Q: What are the molecules, and how does the starting design sit?

The target, a bacterial MmcQ/YjbR family DNA-binding protein: MNDPTQPICEKAMAFPDVVKGMSCNQTSFKASKSKFLFIGPGPKGQGYKAMFKLDQSAPQARELAEKEPGRYKIGASAGWVTVLFTAEKPMPKIVWEKWLKESYQLSCK

The starting 77-residue minibinder: SSEEARALREILRILKAQIRNLQRIIRALKRIFRSRSGSGSMSKEDERIIDILQDILDSMANAYEILEDMLDELKAQ

Modelled complex:
Amino acid sequence: MNDPTQPICEKAMAFPDVVKGMSCNQTSFKASKSKFLFIGPGPKGQGYKAMFKLDQSAPQARELAEKEPGRYKIGASAGWVTVLFTAEKPMPKIVWEKWLKESYQLSCK
Amino acid sequence: SSEEARALREILRILKAQIRNLQRIIRALKRIFRSRSGSGSMSKEDERIIDILQDILDSMANAYEILEDMLDELKAQ
Repeated sequence: MNDPTQPICEKAMAFPDVVKGMSCNQTSFKASKSKFLFIGPGPKGQGYKAMFKLDQSAPQARELAEKEPGRYKIGASAGWVTVLFTAEKPMPKIVWEKWLKESYQLSCK
Repeated sequence: SSEEARALREILRILKAQIRNLQRIIRALKRIFRSRSGSGSMSKEDERIIDILQDILDSMANAYEILEDMLDELKAQ
């Protein structure tokens, strides 16, 4: 069965100067200035979790968190957004591609 | 246990405060470092200090969310 985190991780590593690491039970990806993705197992090992740093897409993330609070959560640290997803209901590609690129670009500055 | 949940809630409270404090420290240092340059850009040494602190802040953000998941798991038991 496919792993819905794999395409996200592959795209993250395709950006320039990315360093992959570990953070607790999550995989971390660091750009030149800061980390831009934490991704791995969801709570209780059920499903998956990804954290993105957002600015321009933050209003979109807040709207999604209001509509789907079981999937999107605004993090305690400013800018960070958490997404919970499964192989059966993965993150929409259009959303994670956009958020991943934004998070990477913010983390190069 | 309820004692574990209570301990985690206190840890989360402390960690959230430290996240906020570190953000304030980073902002204040950026202001100081940019003021020293006169041009609004920081020296490479000053940027390295900010980078180290930002890395710590990023790690604290991730750790907070993982610990919050643990608290939710304890409350569901």

A: Every structure and binding outcome here is computed, not measured. The binder's second helix lies across the target's strands and loops, pairing acidic side chains with lysines, while its first helix touches target Ala76 and Ser77. Each mutant alters the incumbent, the best binder so far.

Q: Binder Ile66 rests against target Cys24. What would you expect from leucine in place of Ile66?

A: Expect roughly unchanged binding. Leucine keeps that contact, so the branching pattern seems unimportant. Isoleucine stays.

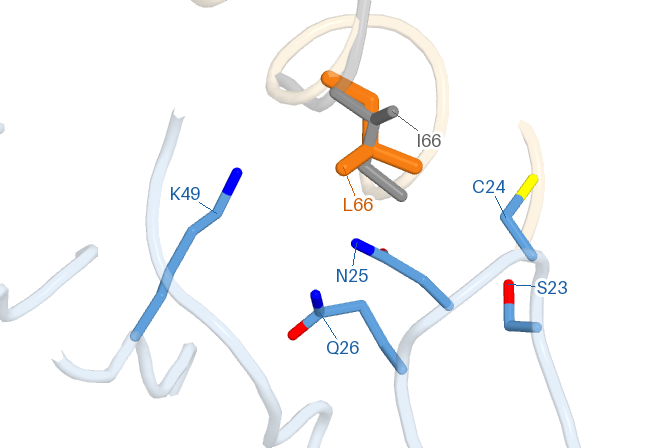
Leucine in place of Ile66 near target Cys24, with the old side chain gray, the new one orange and target residues blue. Dashes in these pictures mark polar contacts in a single prediction; the text follows the consensus of the predictions, so the two can differ.

Q: Binder Gln54 touches target Ser34, and Glu73 hydrogen-bonds to target Lys44's backbone. Claim: tryptophan in place of Gln54, with glutamine in place of Glu73, binds better. Agree?

A: Disagree; predicted binding is far worse, with no reliable placement. Added bulk or lost charge could be responsible.

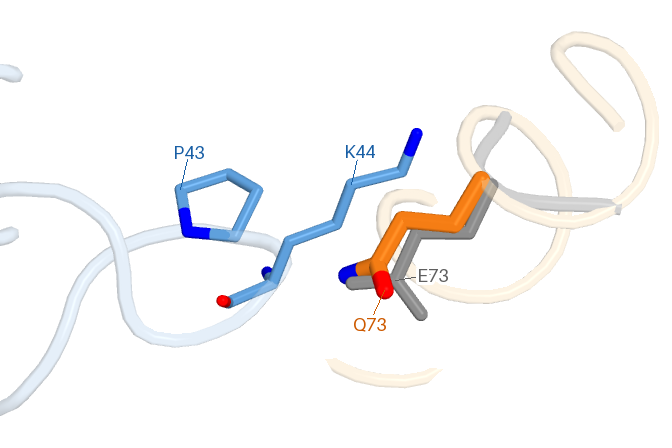
Glutamine in place of Glu73, overlaid on the incumbent's pose near target Pro43 and Lys44.

Q: Binder Lys16 touches target Ala76, and Leu57 grazes target Ser77. Consider leucine in place of Lys16 and tyrosine in place of Leu57. Do they raise, lower or preserve binding?

A: They preserve predicted binding. Leucine still touches Ala76, and tyrosine hydrogen-bonds to target Ala78's backbone without evident benefit. Neither is kept.

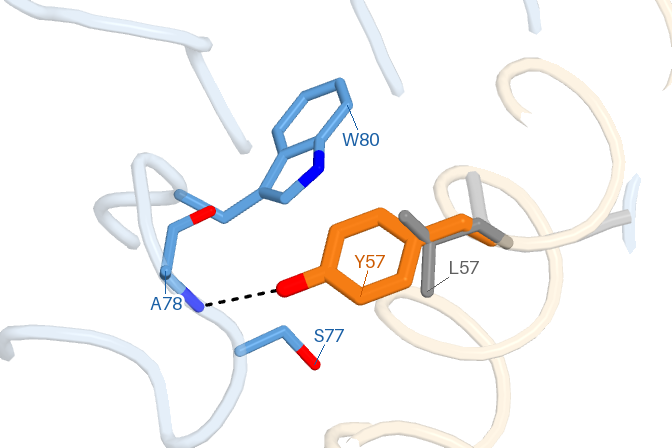
Tyrosine in place of Leu57 near target Ser77, Ala78 and Trp80.

Q: Binder Asp55 forms salt bridges with target Lys30 and Lys35, and Ser59 hydrogen-bonds to Lys35. What would you expect from glycine in place of Asp55 and lysine in place of Ser59?

A: Expect much weaker binding, with no dependable pose. Removing an acid and adding a base beside lysines probably hurts, and glycine may loosen the helix.

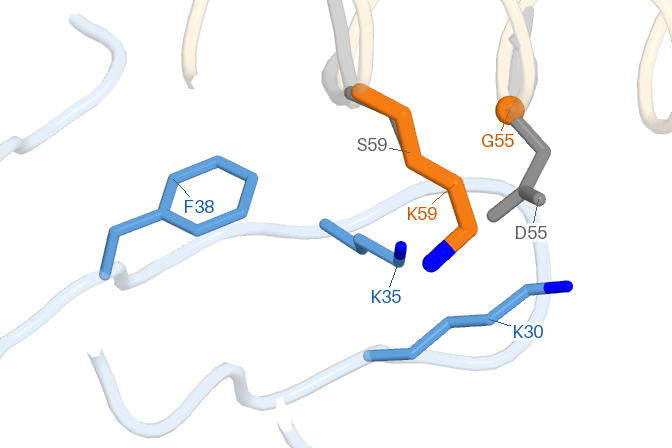
Glycine in place of Asp55 and lysine in place of Ser59, overlaid on the incumbent's pose near target Lys30 and Lys35.

Q: Binder Asp58 lies against target Lys35 and hydrogen-bonds to its backbone. Claim: glutamate in place of Asp58 binds better. Agree?

A: Disagree; it is predicted to bind far worse and finds no convincing position. The charge is unchanged, so the extra length probably doesn't fit.

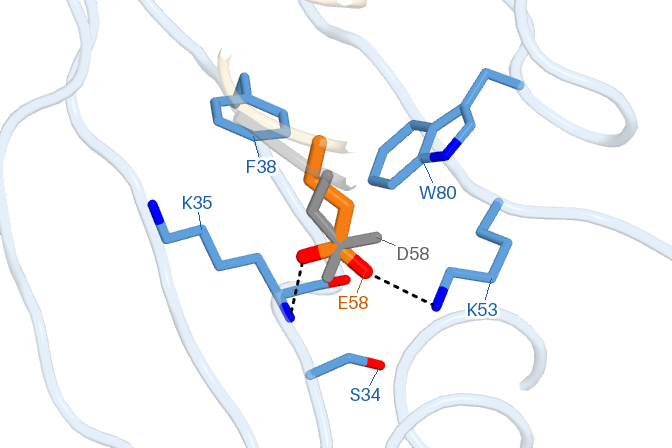
Glutamate in place of Asp58 near target Lys35 and Trp80.

Q: Binder Ala61 sits against target Trp80, and Glu68 pairs with target Lys73. Consider tyrosine in place of Ala61 and aspartate in place of Glu68. How does binding respond?

A: Predicted binding drops sharply, leaving the pose uncertain. Tyrosine may crowd Trp80, or aspartate may fall short of Lys73.

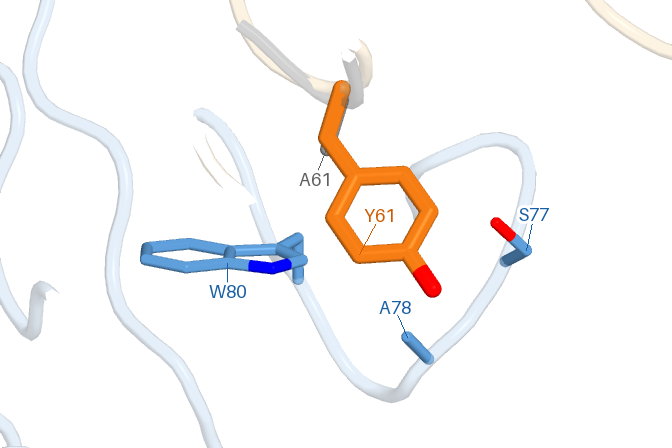
Tyrosine in place of Ala61 near target Trp80.

Q: In the binder's first helix, Gln23 brushes target Ser77 and Ala78, while Ala28 has no consistent contact. What would you expect from glutamate in place of Gln23 and serine in place of Ala28?

A: Expect stronger binding, making this the incumbent. Glu23 hydrogen-bonds to Ser77 and Ala78's backbone, while Ser28 makes no lasting contact. Glutamate, a good hydrogen-bond acceptor, is the likelier contributor, though it isn't tested alone.

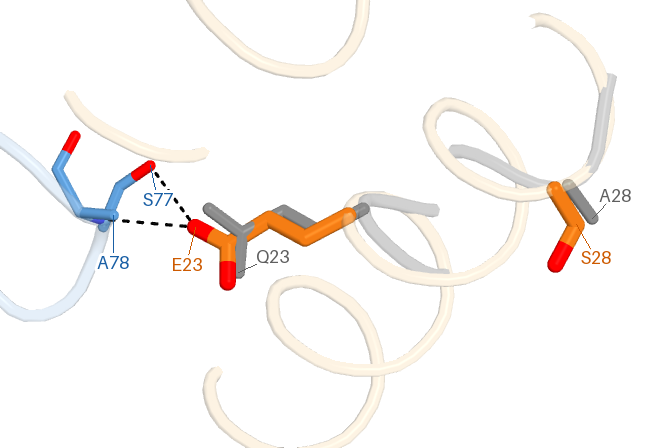
Glutamate in place of Gln23 and serine in place of Ala28, with target Ser77 and Ala78.

Q: Binder Asp58 now touches target Trp80 as well as Lys35. Claim: tyrosine in place of Asp58 binds better. Agree?

A: Disagree; the prediction is far worse, with no trustworthy pose. Like glutamate, tyrosine seems too large here.

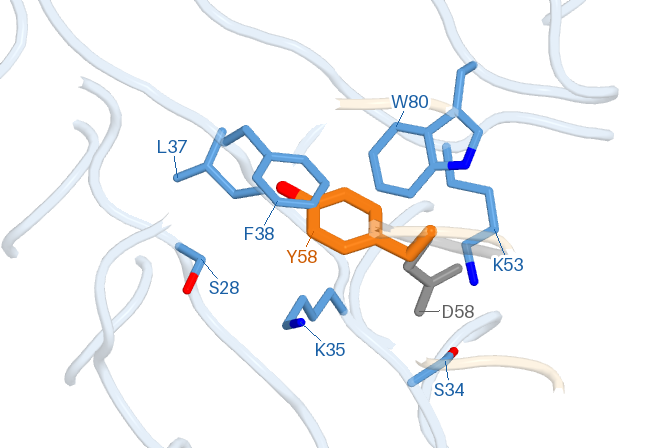
Tyrosine in place of Asp58, overlaid on the incumbent's pose near target Lys35 and Trp80.

Q: Binder Glu65 touches target Met51, pairs with Lys73 and hydrogen-bonds to Ala76's backbone. Consider aspartate in place of Glu65. What happens to binding?

A: Predicted binding rises, and this becomes the incumbent. Asp65 gives up the Ala76 bond but keeps Met51 and Lys73, adding a salt bridge to target Lys49 and a hydrogen bond to Thr82. Binder Asp58 also gains a bridge to target Lys53. The shorter acid apparently fits between the lysines better.

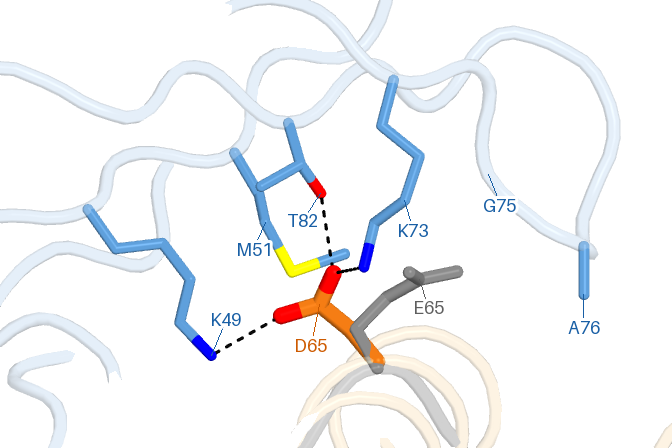
Aspartate in place of Glu65 among target Lys49, Met51, Lys73 and Thr82.

Q: Binder Glu23 bonds to target Ser77 and Ala78, and Leu57 grazes Ser77. What would you expect from glutamine in place of Glu23 and valine in place of Leu57?

A: Expect much weaker binding. Glutamine holds Ser77 but loses Ala78, and valine has no regular contact. This fits a preference for glutamate, although valine, a poor helix former, may share the blame.

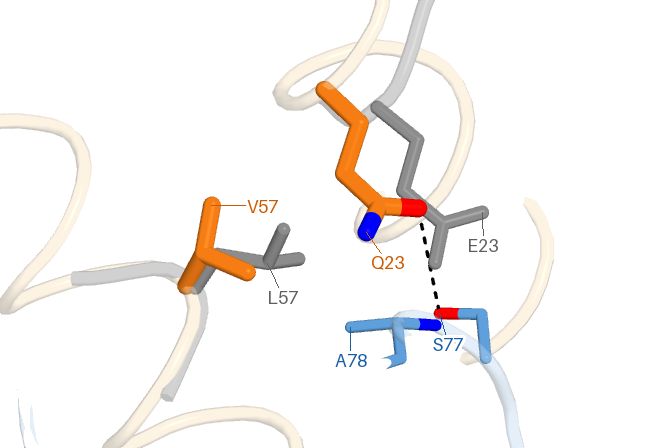
Glutamine in place of Glu23 and valine in place of Leu57, with target Ser77 and Ala78.

Q: Binder Asp58 contacts target Lys35, Lys53 and Trp80, and Ile66 touches Cys24. Claim: asparagine in place of Asp58, with threonine in place of Ile66, binds better. Agree?

A: Agree, it is predicted to bind better and becomes the incumbent. Asn58 loses the Lys53 bridge, keeps the Lys35 backbone bond, and adds hydrogen bonds to target Ser34 and Trp80. Thr66 still touches Cys24. Asparagine matches aspartate's size and can donate hydrogen bonds, which may help, but neither substitution is isolated.

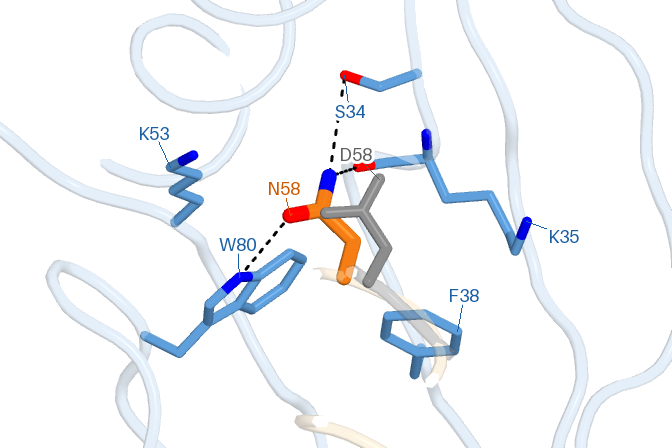
Asparagine in place of Asp58 near target Ser34, Lys35 and Trp80.

Q: Binder Asp55 bridges target Lys30 and Lys35, while Asp69 bridges Lys49 and Lys73. Consider valine in place of Asp55 and tyrosine in place of Asp69. What happens to binding?

A: Predicted binding falls steeply, and no reliable pose emerges. Stripping acids from both lysine clusters is the likely cause.

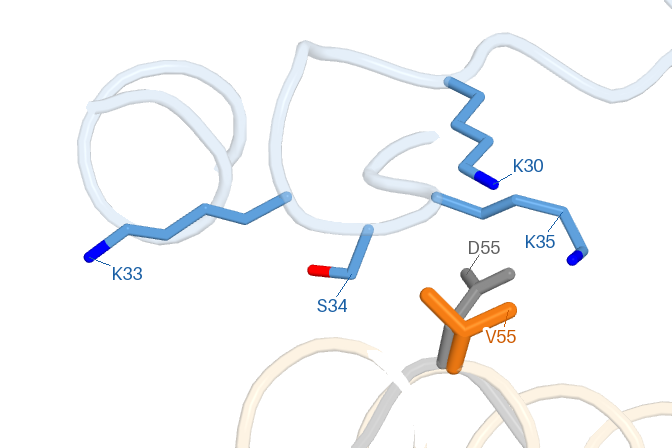
Valine in place of Asp55, overlaid on the incumbent's pose near target Lys30 and Lys35.

Q: Binder Glu73 touches target Lys44 and bonds to its backbone. What would you expect from lysine in place of Glu73?

A: Expect much weaker binding. The new lysine lies near Lys44, the binder shifts, and its Asp55 loses target Lys30. Charge repulsion probably contributes.

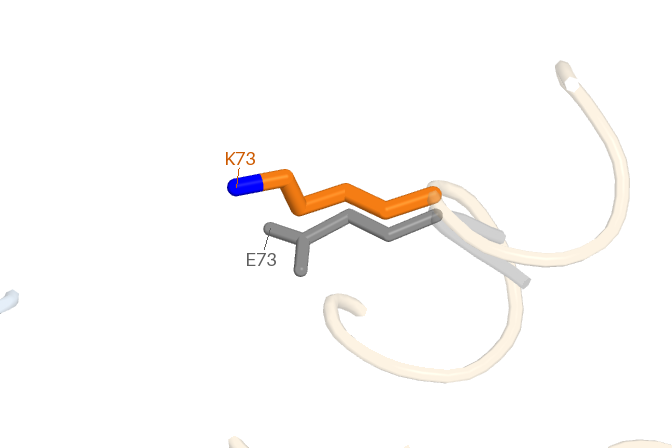
Lysine in place of Glu73, with the old binder overlaid on the new pose.

Q: Binder Ala63 skims target Cys24, and Glu73 holds Lys44. Claim: lysine in place of Ala63, with histidine in place of Glu73, binds better. Agree?

A: Disagree; predicted binding is worse. Neither new residue keeps hold of the target, and the binder shifts similarly. Losing glutamate's anchor may explain both shifts, though Lys63 could contribute here.

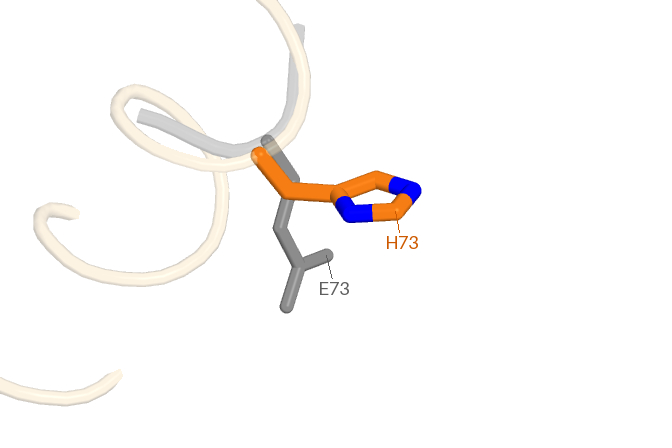
Histidine in place of Glu73, with the old binder overlaid on the new pose.

Q: Binder Leu57 grazes target Ser77, and Glu68 pairs with Lys73. Consider proline in place of Leu57 and histidine in place of Glu68. How does binding respond?

A: Predicted binding is far lower. Proline still grazes Ser77, but histidine and binder Asp65 both lose target Lys73. Lost charge pairing or proline's distortion of the helix could explain it.

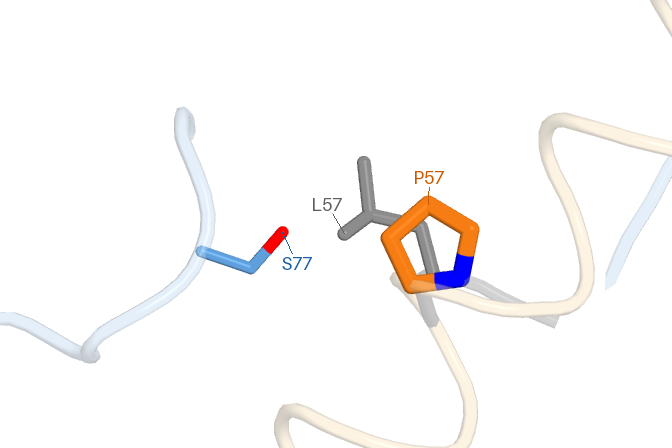
Proline in place of Leu57 near target Ser77.

Q: Binder Ser59 hydrogen-bonds to target Lys35. What would you expect from threonine in place of Ser59?

A: Expect about the same binding. Threonine keeps the bond, presumably through its own hydroxyl. Serine stays.

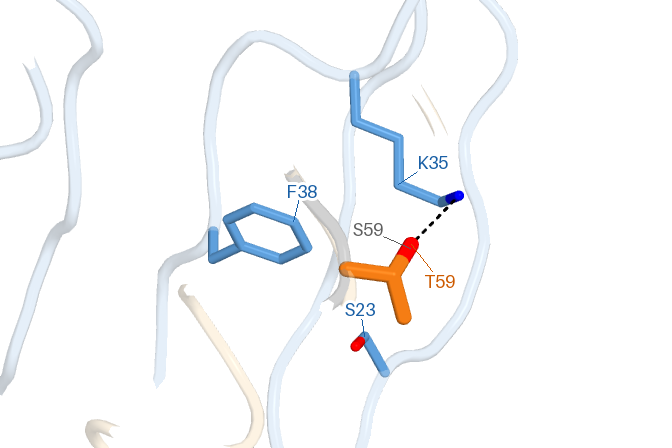
Threonine in place of Ser59 near target Ser23, Lys35 and Phe38.

Q: Which design comes out best?

A: The one carrying Glu23, Ser28, Asn58, Asp65 and Thr66, predicted to bind far better than the start, with a confidently modelled interface.

Its sequence: SSEEARALREILRILKAQIRNLERIIRSLKRIFRSRSGSGSMSKEDERIIDILQDILNSMANAYDTLEDMLDELKAQ

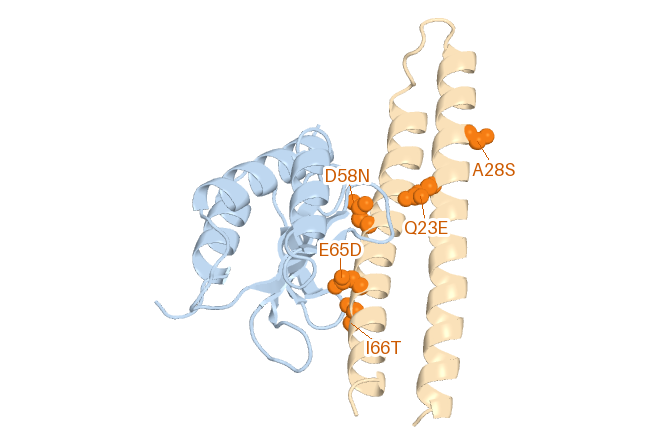
The final complex, target pale blue and binder pale orange, with side chains that differ from the start as orange spheres.

Q: What does this target want from a binder?

A: The predictions favor acids facing its lysines: binder Asp55 at target Lys30 and Lys35, Asp65 and Asp69 at Lys49 and Lys73, Glu68 at Lys73, and Glu73 at Lys44. They favor short side chains at binder positions 58 and 65, and probably glutamate at 23, facing target Ser77 and Ala78.

Binder Ala61 against target Trp80, and Asn62 against Ser23, Phe38 and Met51, complete the center, though Asn62 is never varied. Binder position 59 takes either small hydroxyl side chain, and 66 tolerates some variety.

The predictions argue against anything larger than asparagine at 58 and against lysine at 73. From paired substitutions, and so less certainly, they also discourage removing the other acids, adding bulk at 61, or putting glycine or proline into the second helix.